The target is the NIPSNAP protein from Paraburkholderia.

Target sequence: MFYELRTYICTPGRLHAVAERFEHPVLGIFHELGIQTIGFWTTEADSKSELIYLLKWNSEAERAEKMGAFLKDPRWLEAKLSSERDGPIVESFSAKTLTPTTFSALR

Starting minibinder sequence: GEEEEFEELLSLFSEEEEDLMYQLLWDFEFLYAQGIKSREEMLAYAREHYPKLSEEKKKAIADFFRKHPREFAI

Here is the predicted structure of the unmutated complex.
Amino acid sequence: MFYELRTYICTPGRLHAVAERFEHPVLGIFHELGIQTIGFWTTEADSKSELIYLLKWNSEAERAEKMGAFLKDPRWLEAKLSSERDGPIVESFSAKTLTPTTFSALR
Amino acid sequence: GEEEEFEELLSLFSEEEEDLMYQLLWDFEFLYAQGIKSREEMLAYAREHYPKLSEEKKKAIADFFRKHPREFAI
């Protein structure tokens, strides 16, 4: 079991588009697949807009299997094409695997 | 473009292998997101975790992902 913290640096001016794509259809697909979402946050500072989200996985195999199914979902494929018709909306992305401490409320 | 290249990649896999292809693509995305971006490191991972895929198929998946990593941003 591990947490995955993901950080998206959004194309300038496109944070709203990234957040909207997560709200519809991505979250619905995640819930159907049983992907555990802990939370989604945004932050904006001079010249950078970020969307940050936290997932919980029971194993790497679970992640690969469920995200593999997600990649094939026609609702995702349509949303990807539609939101990016004028170019990419995510400039870069990174992730960290997190293990909770014994004193963390989320364990 | 990318869509045509993905269709060519997909054609290399039997129906039984398709899930492994998708799973390995997302494992490469995970390595990449964590900063593990070299072809050598990705292939070493694939050899350890996907022994049922041929070496040629592992390379095809890695090379497709490495050419199109942004296509995996959600």

All structures and binding outcomes described here are computational predictions, and none was measured in an assay.

The first variant carried the mutation K52E, a charge reversal at a binder loop residue that had no stable contact with the target. Predicted affinity was essentially unchanged. The glutamate made no lasting contact either, so the sign of the charge probably mattered little this far from the interface. The starting design remained the incumbent, the best design so far.

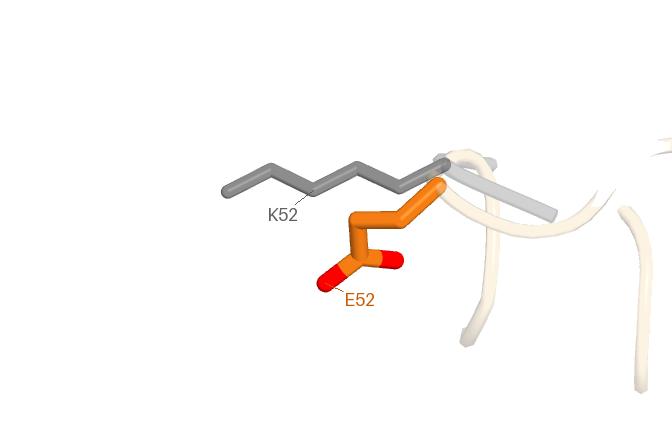
Close-up of K52E, with the old side chain in gray and the new one in orange; target residues are blue in the close-ups, but none lies near enough to appear here. In every panel, a dashed line is a polar contact in that particular model; some don't hold up in repeat predictions, and the text doesn't count them.

In the binder's first helix, E3T replaced a glutamate that only grazed the target's L81. The variant came out level with the incumbent in the prediction. The shorter threonine had no regular partner on the target, which suggested that the glancing contact had been worth little. E3 stayed.

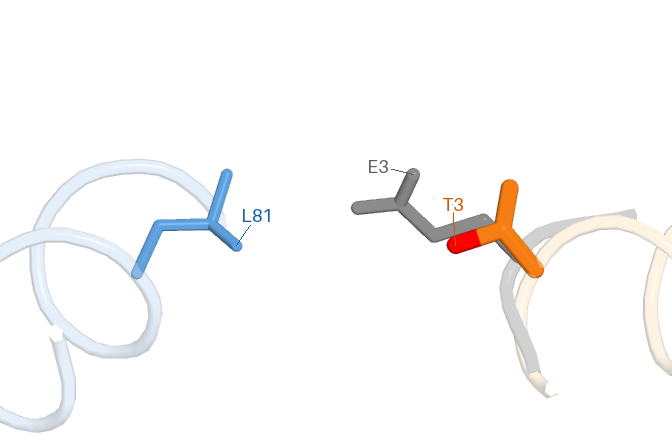
The E3T mutation, shown with target residue L81.

R70D reversed a charge in the binder's C-terminal loop. The arginine had formed a hydrogen bond from its backbone to the target's K80 and another to the backbone of the target's E91. Predicted affinity rose, and this variant became the incumbent. The aspartate kept the bond to K80 and gave up the one to E91. A negative charge may have been more comfortable near that lysine, but no salt bridge formed, and the contacts alone did not explain the gain.

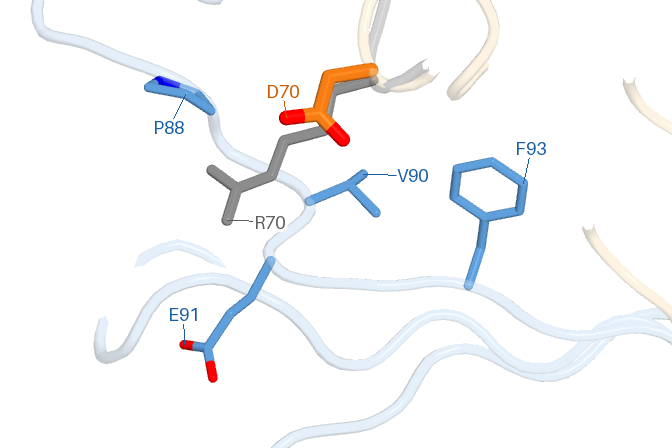
R70D alongside P88, V90, E91 and F93 of the target.

D27F put an aromatic ring on the binder's second helix, where the aspartate had lightly touched the target's E60 and A64. Predicted binding was much weaker, and the mutation was dropped. The phenylalanine found no stable contact. Nearby, binder F30 stopped packing against target F2, and binder Q34 against target A95. A bulky ring with nowhere to settle may have disturbed the seating of the helix.

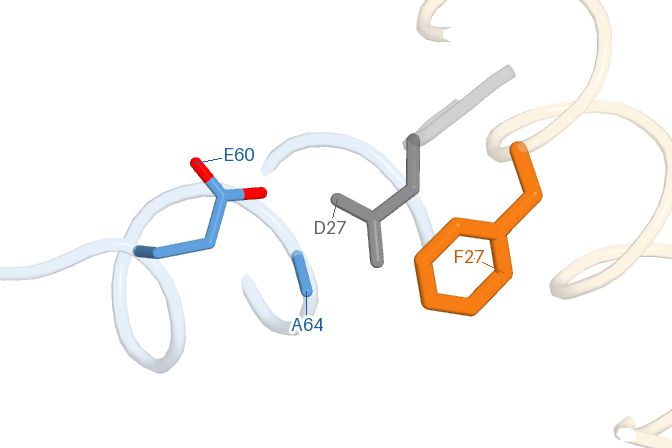
D27F with the target's E60 and A64.

Next came A73V in the binder's C-terminal loop. The alanine lay against the target's V90 and F93, with its backbone hydrogen-bonded to K80. Predicted affinity held about steady. Valine preserved these contacts and also reached target Y8. Elsewhere, binder D27 gained a salt bridge with target R63, while binder W26 lost hydrogen bonds to target R63 and M67. The site apparently had room for a slightly larger nonpolar group, but gains and losses may have cancelled. Alanine was retained.

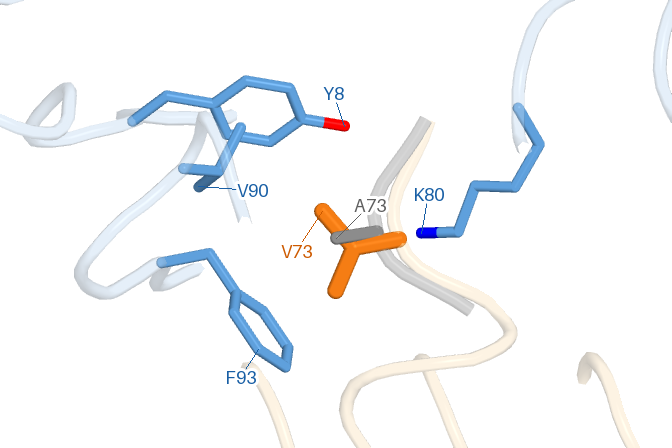
A73V among target residues Y8, K80, V90 and F93.

E29D shortened a side chain on the binder's second helix by one methylene. The glutamate formed salt bridges with the target's R6 and R63, packed against F93, and sat close to the like charge of E4. Predicted affinity fell sharply, so the incumbent stood. Aspartate kept both salt bridges and the unfavorable neighbor but no longer packed against F93, and binder A73 lost its backbone bond to target K80. Since the charge pairing survived, the likelier problem was a side chain too short to cover the aromatic ring.

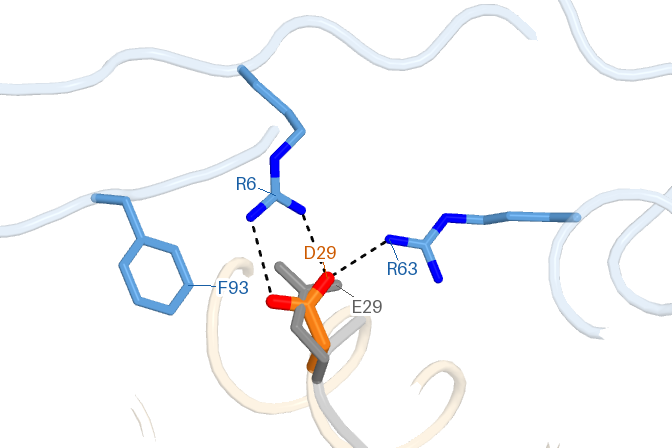
E29D with R6, R63 and F93 of the target.

At the same binder position, E29F exchanged the glutamate, with its salt bridges and its contact with target F93, for an uncharged ring. This variant came out ahead in the prediction and took over as incumbent. The phenylalanine packed against F93, and both the salt bridges and the repulsion from target E4 disappeared. Binder D27 now paired with target R63, and binder W26 lost its hydrogen bonds to target R63 and M67 but packed against R6. Taken together, the two mutations suggested that covering F93 mattered more here than pairing charges. Salt bridges can yield little net benefit because charged groups must shed water to form them.

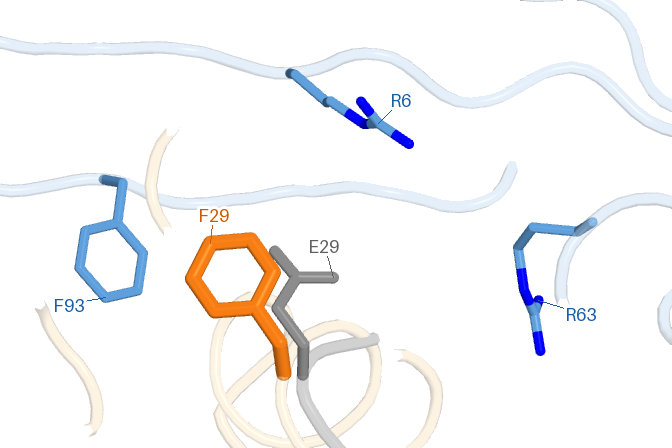
E29F with the target's R6, R63 and F93.

I74D changed the binder's last residue. The isoleucine nestled among the target's Y8, F22, V26, F30, F70 and W76, while its backbone hydrogen-bonded to Y8 and R21. Predicted affinity decreased greatly, and isoleucine was kept. The aspartate formed a salt bridge with target R21 and backbone hydrogen bonds to R6, Y8 and Y53, but it no longer packed against the target's Y8, V26 or F30. New polar contacts probably could not repay the cost of burying a carboxylate in a hydrophobic pocket and leaving part of that pocket unfilled.

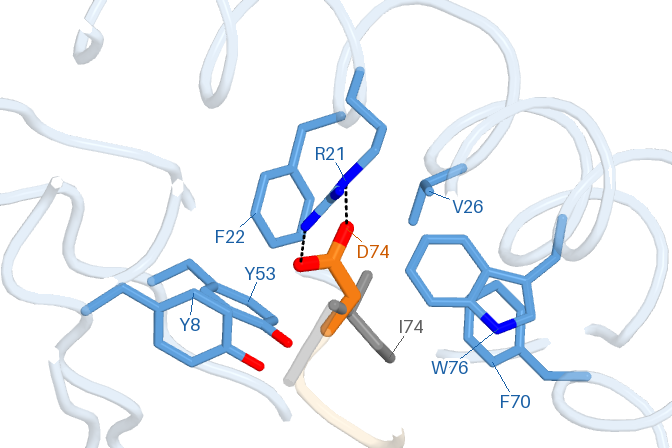
I74D surrounded by target residues Y8, R21, F22, V26, Y53, F70 and W76.

D19E lengthened an acidic residue on the binder's second helix that formed a salt bridge with the target's K72. The variant finished far behind in the prediction and was discarded. Glutamate only brushed K72, and binder Q34 lost a hydrogen bond to the backbone of target T97. These modest changes did not readily account for so large a drop, and the missing salt bridge could not be assumed to be its cause.

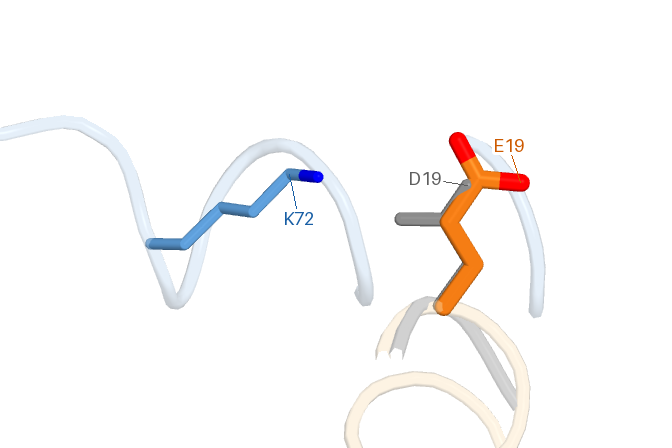
D19E and the target's K72.

About one turn along that helix, Y22R replaced a tyrosine that rested on the target's G68, L71 and K72. Predicted binding became far weaker, leaving the incumbent in place. The complex could not be modelled reliably, so the arginine's contacts were unknown. A flat ring plausibly suited the surface left open by a glycine, whereas arginine would have offered less nonpolar area and brought a positive charge close to K72.

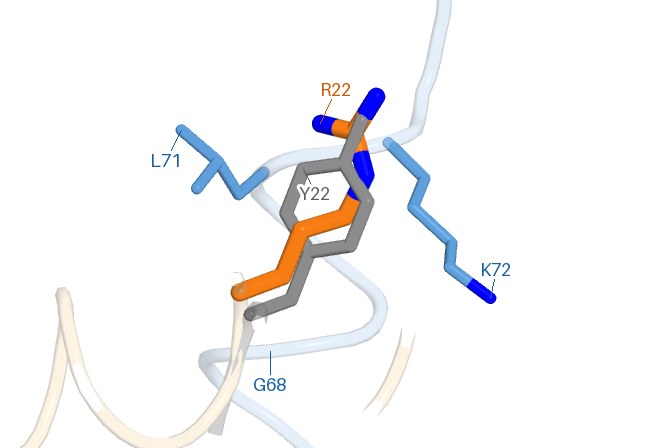
Y22R with target residues G68, L71 and K72.

F30T reduced the size of another residue on the binder's second helix, a phenylalanine that packed against the target's E4 and R63. Predicted affinity increased, making this variant the new incumbent. Threonine touched those two residues only lightly. The salt bridge between binder D27 and target R63 was lost, as was the bond from binder Q34 to the backbone of target T97. No added contact explained the improvement, although a small polar group may have fitted among charged neighbors more easily than a large hydrophobic ring.

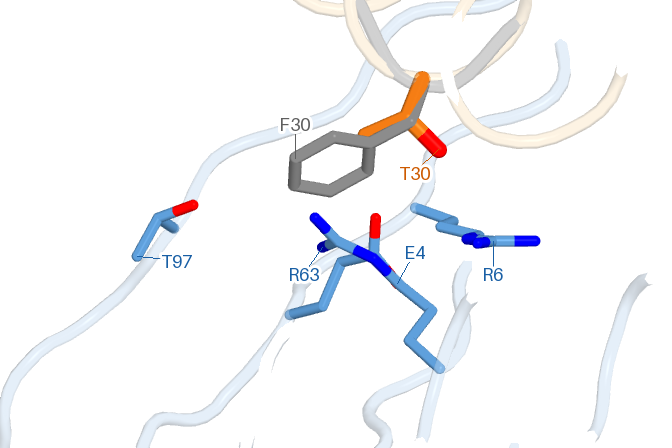
F30T with E4, R6, R63 and T97 of the target.

T30R then put a long, positive side chain in place of that binder threonine and its faint contacts with target E4 and R63. Predicted affinity was much lower, and threonine stayed. No dependable binding arrangement emerged for this variant. Although E4 offered a possible partner, the target's R6 and R63 were also close, so crowding and charge repulsion were reasonable guesses at the cause.

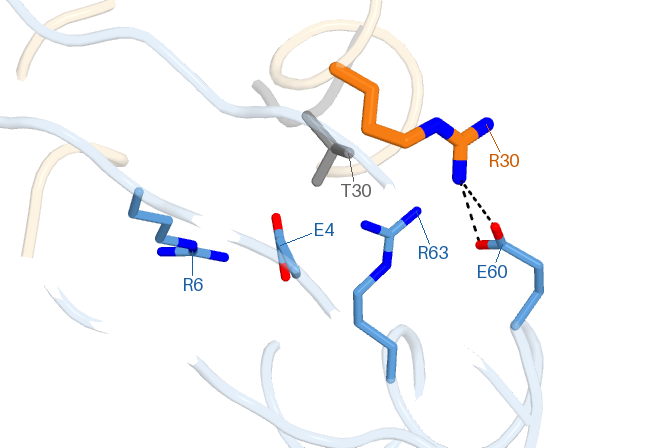
T30R near the target's E4, R6, E60 and R63.

Q34R altered a glutamine on the binder's second helix that packed against target A95 and hydrogen-bonded to T97. There was no appreciable change in predicted binding. Arginine kept the packing but not the hydrogen bond, while binder T30 gained a bond to target R6. Either the glutamine's bond contributed little or the new one made up for it. The mutation was not carried forward.

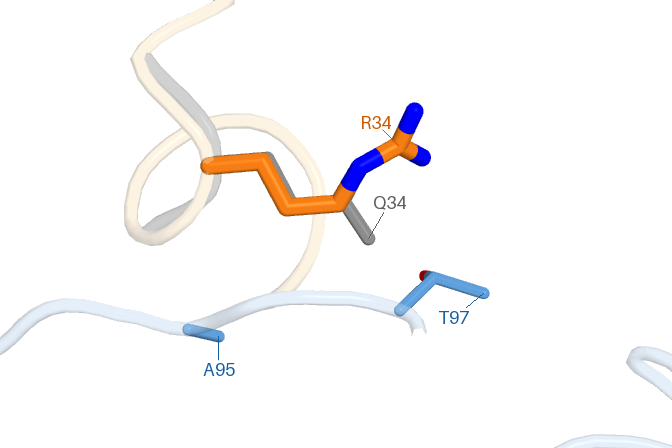
Q34R beside target residues A95 and T97.

With E18K, the charge was reversed at a residue of the binder's second helix that had no consistent target contact. Predicted affinity stayed about the same, as did the incumbent. The lysine likewise engaged nothing on the target, as would be expected of a side chain facing mostly solvent.

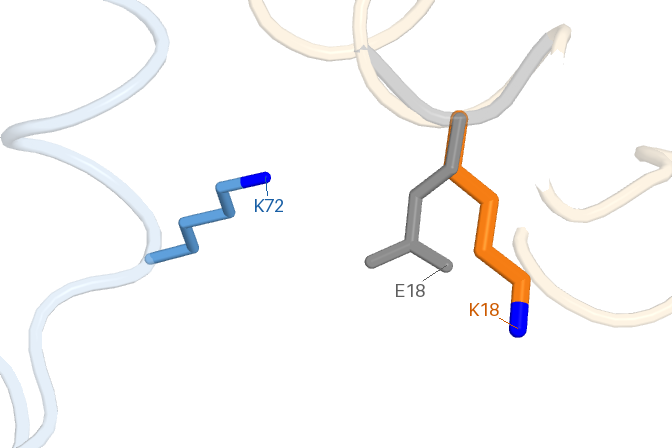
E18K, shown with K72 of the target.

I74E returned to the binder's terminal isoleucine, which filled the pocket lined by the target's Y8, F22, V26, F30, F70 and W76. Predicted binding was weaker, and the variant was set aside. Glutamate made a salt bridge with target R21 and backbone hydrogen bonds to Y8 and Y53. It retained the packing against V26 that aspartate had lost, perhaps a reason for the milder penalty, though the two were tested on different incumbents. Both acids lost packing against the target's Y8 and F30, supporting the inference that this pocket preferred a hydrophobic occupant.

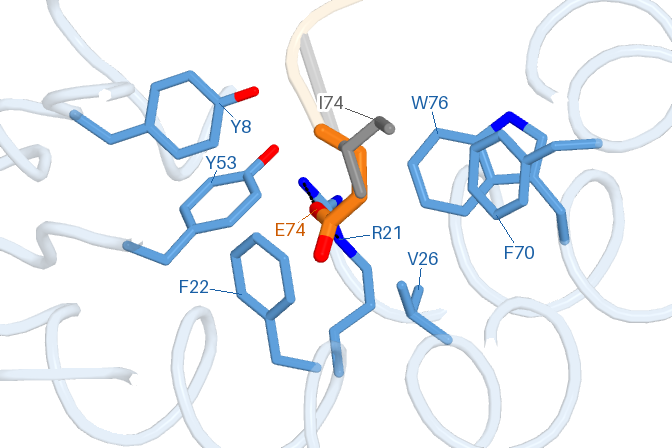
I74E among the target's Y8, R21, F22, V26, Y53, F70 and W76.

D19K placed a positive charge where the binder's aspartate had paired with target K72. In the prediction, the variant roughly tied with the incumbent, which was kept. The lysine made no persistent contact, binder T30 gained a hydrogen bond to target R6, and binder Q34 lost its bond to target T97. The salt bridge therefore appeared dispensable, at least in this design, and the earlier penalty for glutamate remained unexplained.

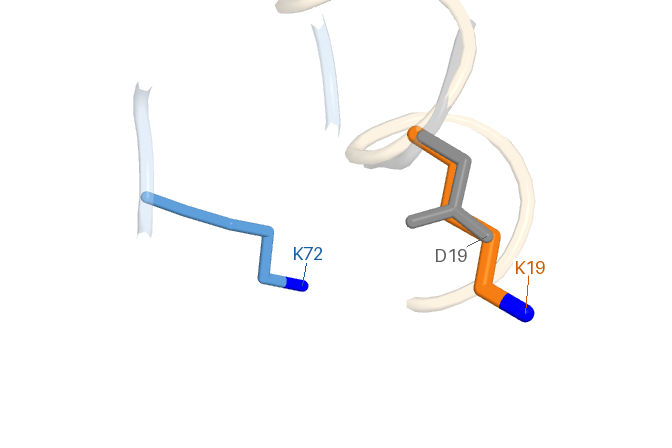
D19K and target residue K72.

D70R restored the original arginine in the binder's C-terminal loop, where the aspartate by now made only slight contact with target K80 and F93. Predicted affinity hardly moved, and D70 remained. Arginine skimmed the target's K80, P88, V90, E91 and F93 without regaining its original hydrogen bonds. The earlier advantage of aspartate was thus not reproduced, suggesting that it depended on the rest of the binder, which had since changed at positions 29 and 30.

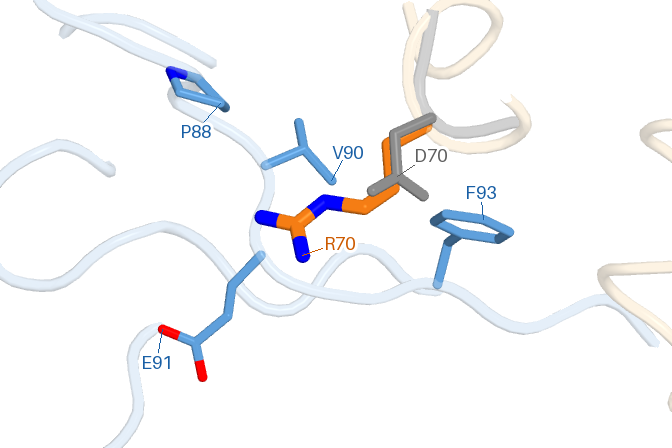
D70R with P88, V90, E91 and F93 of the target.

E3S trimmed the glutamate in the binder's first helix that grazed target L81. Predicted binding was neither clearly stronger nor clearly weaker, so the mutation was not adopted. Like threonine before it, serine had no stable contact with the target, again implying a peripheral position.

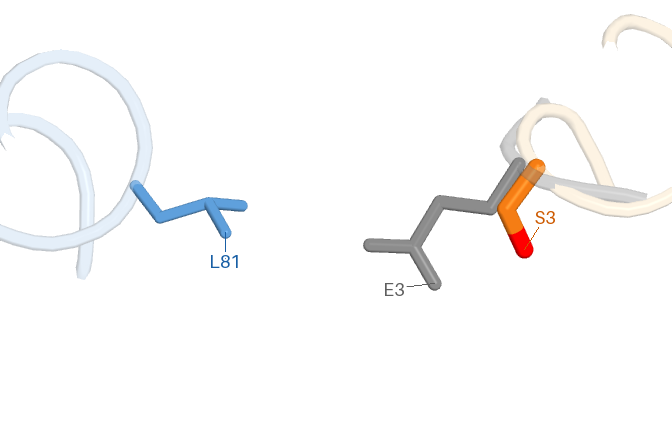
E3S and the target's L81.

The best design overall was the last incumbent, which combined R70D, E29F and F30T. Its predicted affinity was far higher than that of the starting design, and its interface was modelled with confidence.

Final minibinder sequence: GEEEEFEELLSLFSEEEEDLMYQLLWDFFTLYAQGIKSREEMLAYAREHYPKLSEEKKKAIADFFRKHPDEFAI

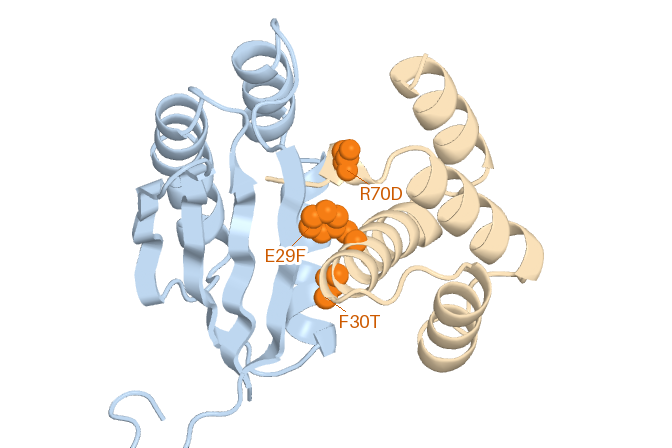
The final complex, with the target in pale blue, the binder in pale orange, and the side chains that differ from the start as orange spheres.

The predictions favored a binder that covered this target's nonpolar surfaces with its second helix and C-terminal loop. They called for a hydrophobic side chain such as isoleucine at binder position 74, in the pocket formed by the target's Y8, F22, V26, F30, F70 and W76. They also favored tyrosine at binder position 22, against target G68, L71 and K72, and phenylalanine at 29, against target F93. Small, polar threonine was preferred at binder position 30, while 73 accepted alanine or valine.

Other binder residues supported the modelled interface but were never varied, so their preferences remained unknown. W26 packed against target R6, M67 and L71, Y32 against F93, and F72 against L71, while A33 made a backbone hydrogen bond with target A95. Binder positions 3, 18, 34 and 52 tolerated the mutations tried, and aspartate at 70 helped only in the earlier context.

The predictions argued against acids at binder position 74, arginine at 22 or 30, a bulky ring at 27, aspartate at 29 and, for unclear reasons, glutamate at 19. Above all, they disfavored giving up hydrophobic packing in exchange for salt bridges or hydrogen bonds.